Side-chain changes in a nanobody against an archaeal ABC transporter domain-containing protein

The target, an ABC transporter domain-containing protein from Archaea: MPRNSSEEMTTFRRENIGYVFQFFNLLQDLTVLENILLIQELAGGRDEKRARELLALVGLEDEVDRFPTEISGGQQQRVAIARSLAKRPKLLLGDELTGNLDTKTSSMVMEVLVKACEAENITTVFVTHDESLTRYATRIIRLDSGVIISDEIV

The starting binder, a nanobody: QVQLQESGGGLVQPGGSLRLSCAASGDFFSINLVGWYRQAPGHQRELVAVKDTNGDAAYTESVKGRFTISRDNARKMVYLQMNSLKPEDTAVYYCNARRSGSISFRDDEYAYWGQGTQVTVSS

The two are predicted to dock like this:
Amino acid sequence: MPRNSSEEMTTFRRENIGYVFQFFNLLQDLTVLENILLIQELAGGRDEKRARELLALVGLEDEVDRFPTEISGGQQQRVAIARSLAKRPKLLLGDELTGNLDTKTSSMVMEVLVKACEAENITTVFVTHDESLTRYATRIIRLDSGVIISDEIV
Amino acid sequence: QVQLQESGGGLVQPGGSLRLSCAASGDFFSINLVGWYRQAPGHQRELVAVKDTNGDAAYTESVKGRFTISRDNARKMVYLQMNSLKPEDTAVYYCNARRSGSISFRDDEYAYWGQGTQVTVSS
Repeated sequence: MPRNSSEEMTTFRRENIGYVFQFFNLLQDLTVLENILLIQELAGGRDEKRARELLALVGLEDEVDRFPTEISGGQQQRVAIARSLAKRPKLLLGDELTGNLDTKTSSMVMEVLVKACEAENITTVFVTHDESLTRYATRIIRLDSGVIISDEIV
Repeated sequence: QVQLQESGGGLVQPGGSLRLSCAASGDFFSINLVGWYRQAPGHQRELVAVKDTNGDAAYTESVKGRFTISRDNARKMVYLQMNSLKPEDTAVYYCNARRSGSISFRDDEYAYWGQGTQVTVSS
């Protein structure tokens, strides 16, 4: 196996692609702010000013010192969005990122995602079974059994 | 009042494995976050891995899938299992522990450090 090719693709994914999952995966013993600072430190260094700016971008500036168990699921998902931006990705991938949330909370989280990605100039791709979320997209690709059945620009 | 002592470093060939150990003394049960940092010559110290009391762990991207942090609270031990070692992993490895607190991650007063153990990967 060519070692350089595999390592280069792995490095590209690590450095350029952010992921947001329907499960929040926040460290429960860390505050909201600390969850962001941790990701920054793992990526090369803390930037508390940016961490606070990202949390403000997702509407959580007043919750920075709370722990994940002290905030709602919608708020936890917004923390996960801010966390995914902390690495400064060029592409953000969402996989059913509102799947654990009710309809109203899902809409709010999607609005936050769109605004945050526009502010950070990030391309976003998300996968969902919720047809109503297509209103946030500029391009809609529909799949049936792994096959593309339509590809529309909105 | 926690003291940390690392061991298990050494010289290893590329592809090899080492298990680092960190023995804690003092009030280990007040510690909510344990971790490993490393520092290569001419580089800043970087965070490698952390583990909280709930078993959640996080890793720097260059070690994901190769390193595993673990914690034994009864024995007051923290471990770093390092597999598939590369020359780029050569560094002094430091054990780190942090107490609970509303901003404990940011407050160096609540952070405890070991003296470090050298890991050298060369052929």

The site combines a target loop, N25 to L30, with a helical surface where hydrophobic L37, L38 and L42 lie among acidic E34 and E41. The binder's CDR2 meets the loop around target D29, its framework residues Y37 and L47 meet target E41, and its CDR3 reaches along the helix to target R46 and E48. Residues are numbered sequentially along each chain, not by an antibody scheme.

All structures and effects of edits are computational predictions, not measurements. Each mutant is built on and compared with the reference, the best design so far.

The first mutant is L33Y + F105Y. L33 in CDR1 only grazes target L27 and L30, while F105 in CDR3 rests against target E34, L37, L38 and R46, its backbone hydrogen bonding to R46. The pair is predicted to weaken binding greatly. No reliable bound arrangement emerges, so there are no new contacts to interpret, and either tyrosine could be responsible.

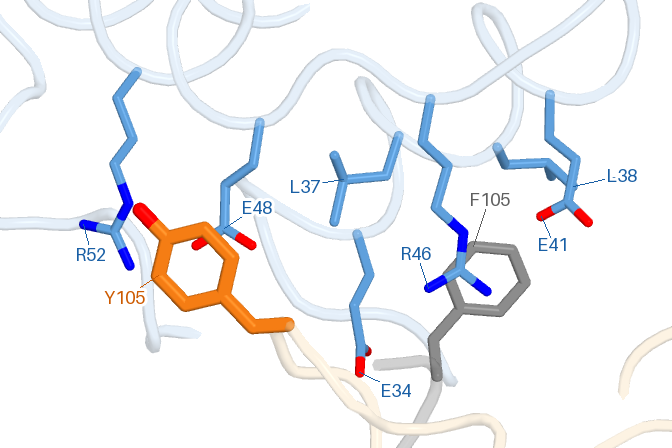
F105Y overlaid on the reference pose, with the old side chain gray, the new one orange and target residues, including E34, L37, L38 and R46, blue. Here and below, any dashes link polar atoms that lie close in one sampled model; the discussion ignores those that don't recur across predictions.

N32L + F105L replaces the same phenylalanine along with N32 in CDR1, which hydrogen bonds to the backbone of target D29. Affinity is expected to fall sharply. The binder again cannot be placed with confidence. Losing the ring, the hydrogen bond or both may be the cause.

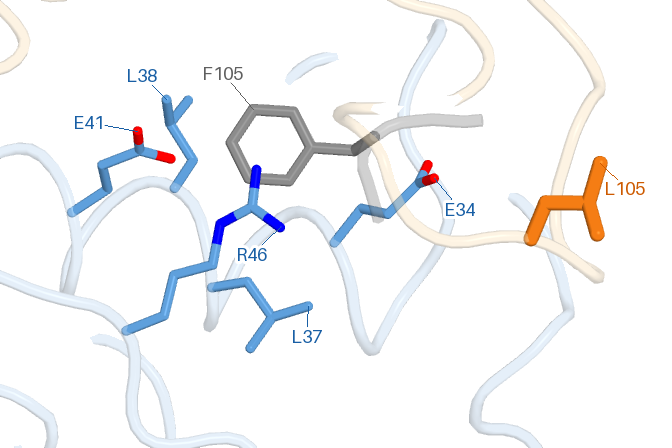
F105L overlaid on the reference pose, beside target E34, L37, L38, E41 and R46.

N54S shortens a CDR2 residue that hydrogen bonds to target D29. The edit is predicted to be neutral and is not kept. The serine lies against target Q28 instead, perhaps trading one modest contact for another.

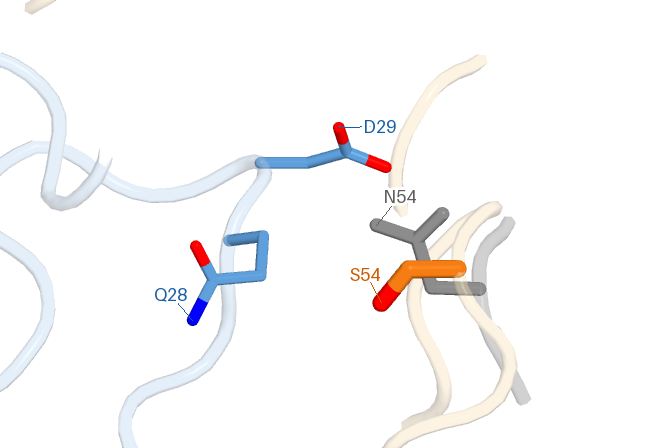
N54S beside target Q28 and D29.

F105P + R106S changes the helix-facing phenylalanine and its neighbour R106, which forms a salt bridge with target E48 near the positive target R52. This mutant is predicted to be strongly deleterious, and it yields no dependable pose. Proline removes the ring and restricts the backbone, while serine removes the charge; any of these could unseat CDR3.

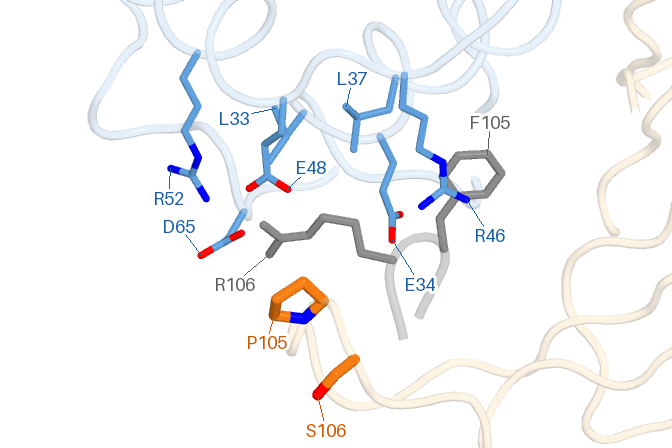
F105P + R106S overlaid on the reference pose, near target E34, L37, R46, E48 and R52.

V50Y enlarges a CDR2 residue that sits against target L38. On its own, it is expected to reduce affinity severely. The binder's placement becomes uncertain, and a plausible inference is that a broad, rigid ring does not fit where the valine sits.

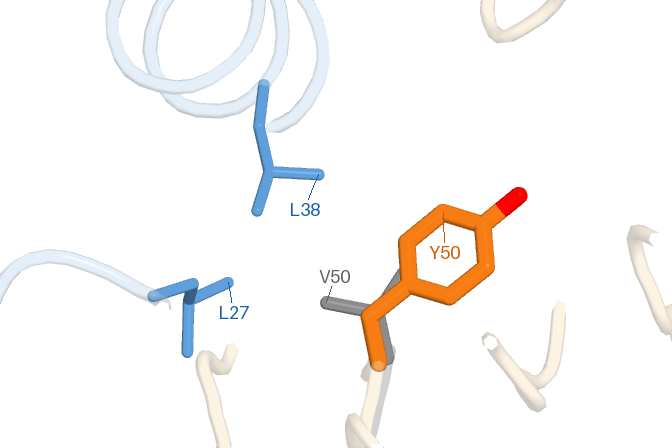
V50Y beside target L27 and L38.

In D56I + S102T, the CDR2 aspartate contacts target L27, and the CDR3 serine brushes target T31, E34 and D65. Together the edits are predicted to strengthen binding, and this mutant becomes the reference. I56 lies against target N25 and L27, whereas T102 has no lasting contact. Binder N54 also exchanges its hydrogen bond to target D29 for contact with target Q28. Replacing a charge beside a leucine with a hydrophobic group is the likelier source of the gain, although neither edit is tested alone.

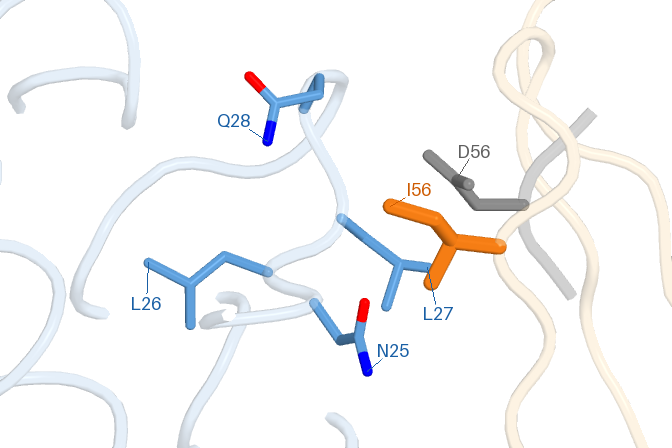
D56I beside target N25, L26, L27 and Q28.

N54S is now made in this new background, where the asparagine rests on target Q28. Here it is predicted to be beneficial, and it is carried forward. The serine keeps that contact, and binder T53 settles against target D29. With the asparagine's hydrogen bond already gone, shortening it may cost nothing and let the loop sit closer. The same edit can thus fare differently once its surroundings change.

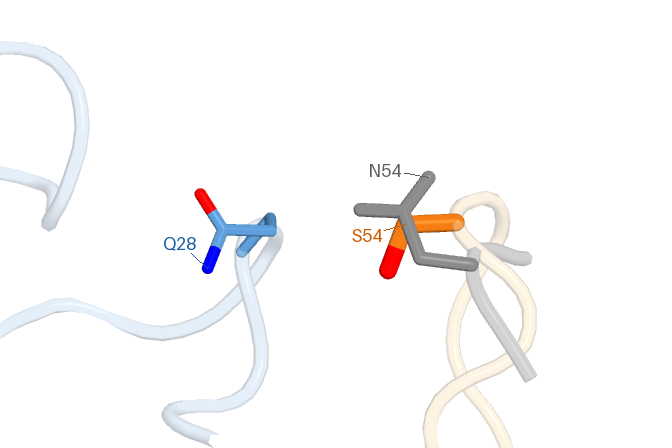
N54S beside target Q28.

Y59S + R106P alters Y59 in CDR2, which skims target L42, and R106, which now touches target L37 while still pairing with target E48. The combination is expected to reduce affinity. S59 remains marginal, P106 makes no stable contact, and the salt bridge from binder E61 to target K87 disappears. The lost charge pairs or a stiffened CDR3 could explain this, though Y59S may contribute.

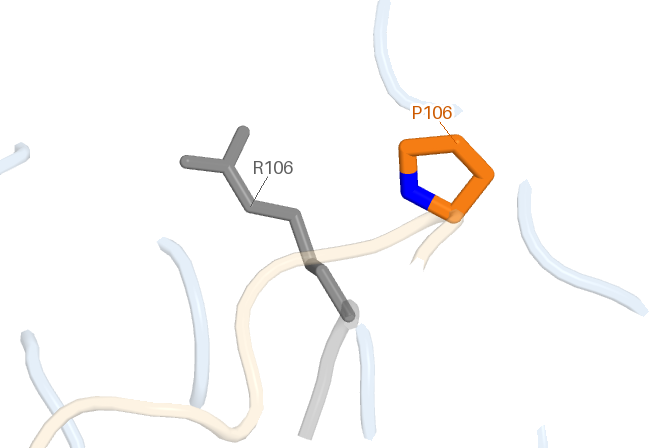
R106P, with the reference binder overlaid on the new pose and no target residue near enough to draw.

D52E + A58F enlarges two CDR2 residues. D52 touches target L27 and D29 and hydrogen bonds to the backbone of target Q28; A58 only just reaches target L27, L38 and L42. Binding is predicted to weaken greatly. F58 spreads over those leucines and target I39 and R83, and E52 bonds to the backbone of target Q28 and D29. However, binder T53 loses its hydrogen bonds and packing with target D29, even as binder N32 gains a bond there. The added bulk may pry T53 off the loop, a loss the new contacts apparently cannot repay.

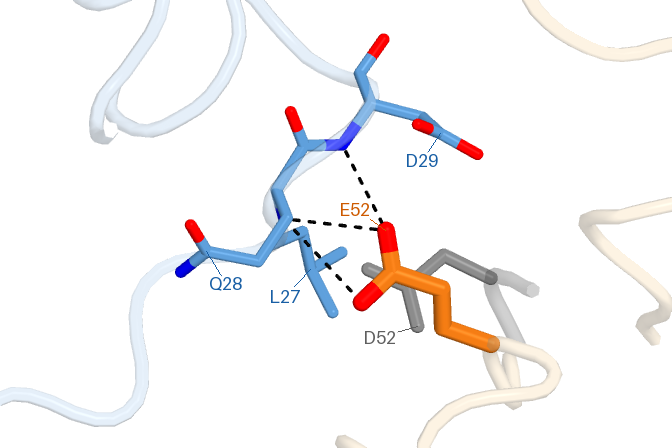
D52E beside target L27, Q28 and D29.

S100R + I103Y + S104R falls within CDR3. S100 has no persistent partner, I103 leans on target E34, and S104 grazes it. The mutant is expected to enhance affinity and becomes the reference. R100 forms a salt bridge with target D29 and touches target F67. Y103 lies against target L30, E34, L37, L38 and R46, much the patch that binder F105 first occupied, and hydrogen bonds to target E41. R104 pairs with target E48 and D65, despite the nearby target R52. The backbones of Y103 and R104 both bond to target E34 and R46. A ring on the leucines with positive charges facing the surrounding acids probably suits this surface, but no single edit can take the credit.

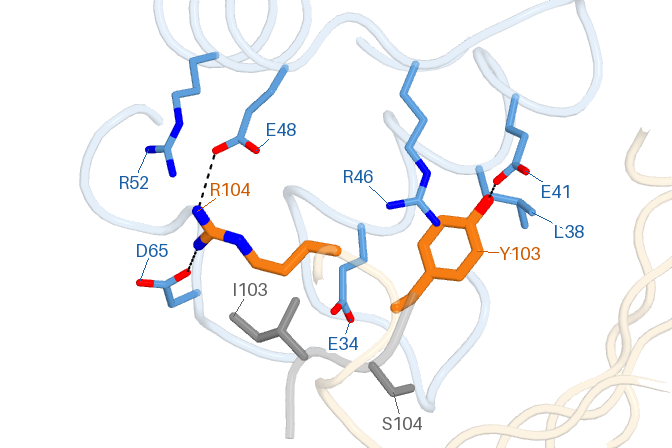
I103Y + S104R, with the reference binder overlaid on the new pose, near target E34, L38, E41, R46, E48 and D65.

I56V + R104F trims the isoleucine on target N25 and L27 and replaces the arginine paired with target E48 and D65. The result is predicted to be deleterious. V56 keeps the same partners, but F104 lies on target L30 without the salt bridges. The pose shifts, and binder D52 loses a bond to the backbone of target D29. These changes point toward position 104, without clearing the valine.

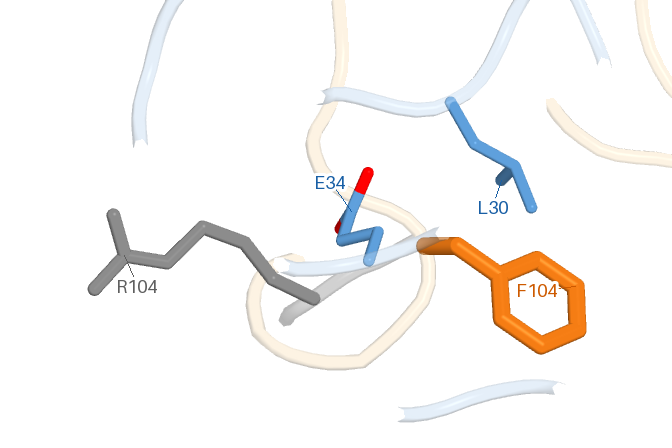
R104F, with the reference binder overlaid on the new pose, beside target L30 and E34.

I56N + Y103W + R104L edits those two positions plus the tyrosine that covers the target's leucines and bonds to its E41. It is predicted to weaken binding. N56 touches target L27 and bonds to the backbone of target L26. W103 leaves the leucines and contacts target E34 and D65, while binder L104 and F105 move onto the vacated patch. Tryptophan may be too large for the tyrosine's place, though the missing salt bridges and a polar residue at 56 could also matter.

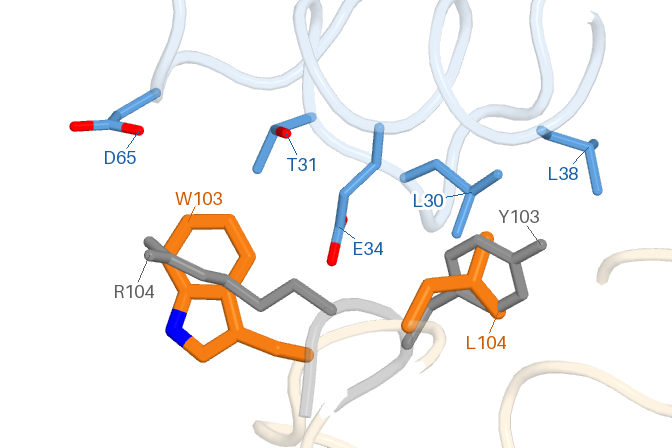
Y103W + R104L, with the reference binder overlaid on the new pose, near target L30, E34, L38 and D65.

Y59T replaces the tyrosine at the edge of target L42. Affinity is expected to stay about the same, so the reference stands. Threonine makes equally slight contact, suggesting that this ring adds little and that R106P was the costlier part of Y59S + R106P.

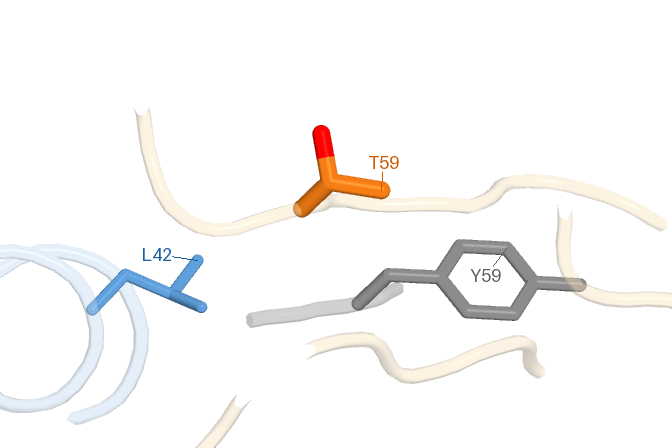
Y59T beside target L42.

I56L changes the branching of the side chain on target N25 and L27. Its predicted effect is neutral, and isoleucine is retained. Leucine meets the same residues, so hydrophobic character probably matters more here than exact shape.

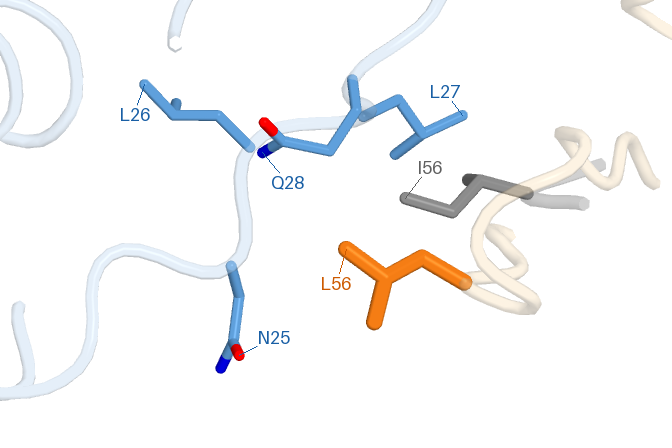
I56L beside target N25, L26, L27 and Q28.

V50M + Y103F + R104M replaces the valine on target L38, the tyrosine bonded to target E41 and the arginine paired with target E48 and D65. Predicted binding is essentially unchanged, and the edits are not adopted. M50 still meets target L38, perhaps flexing where tyrosine could not. F103 keeps the ring's packing and the backbone bonds but not the bond to target E41. M104 touches target E34 and keeps a backbone bond to target R46. Unless the edits offset one another, neither the hydroxyl nor these salt bridges are essential, and the setbacks with F104 and L104 may owe more to CDR3 rearranging than to lost charge.

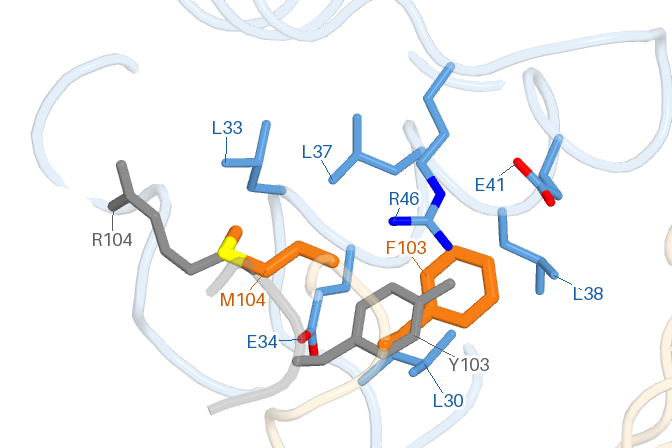
Y103F + R104M near target L30, E34, L37, L38, E41 and R46.

The best design carries N54S + D56I + S100R + S102T + I103Y + S104R. It has a confidently modelled interface and is predicted to bind far more strongly than the start.

Its sequence: QVQLQESGGGLVQPGGSLRLSCAASGDFFSINLVGWYRQAPGHQRELVAVKDTSGIAAYTESVKGRFTISRDNARKMVYLQMNSLKPEDTAVYYCNARRRGTYRFRDDEYAYWGQGTQVTVSS

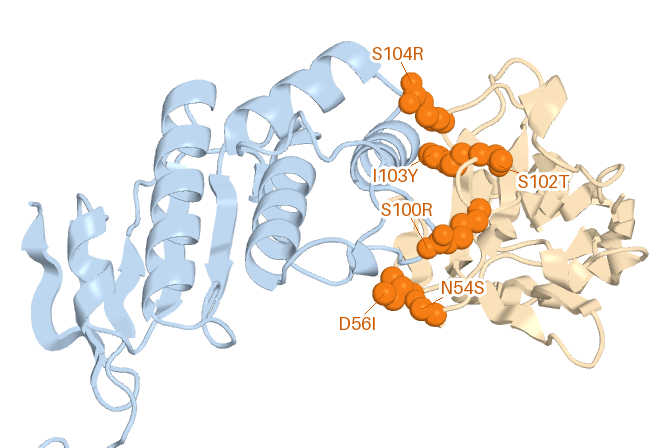
The final complex, with the target pale blue, the binder pale orange and side chains that differ from the start as orange spheres.

The predictions favor a binder that holds both the target's helix and its loop. On the helix, they favor tyrosine or phenylalanine at binder position 103, over target L37 and L38, supported by framework Y37 and L47 and an aliphatic residue at 50. Arginines at binder 100 and 104 complement the target's acids, although methionine appears acceptable at 104. On the loop, they favor binder D52 and T53 hydrogen bonding around target D29, with serine at 54 alongside isoleucine or leucine at 56. Binder position 59 seems tolerant.

They disfavor tyrosine at binder position 50. Less certainly, because these edits come in combinations, they also disfavor added bulk at 52 and 58, tryptophan at 103, phenylalanine or leucine at 104, proline at 105 or 106, and replacing F105 while it is the ring covering the target's leucines.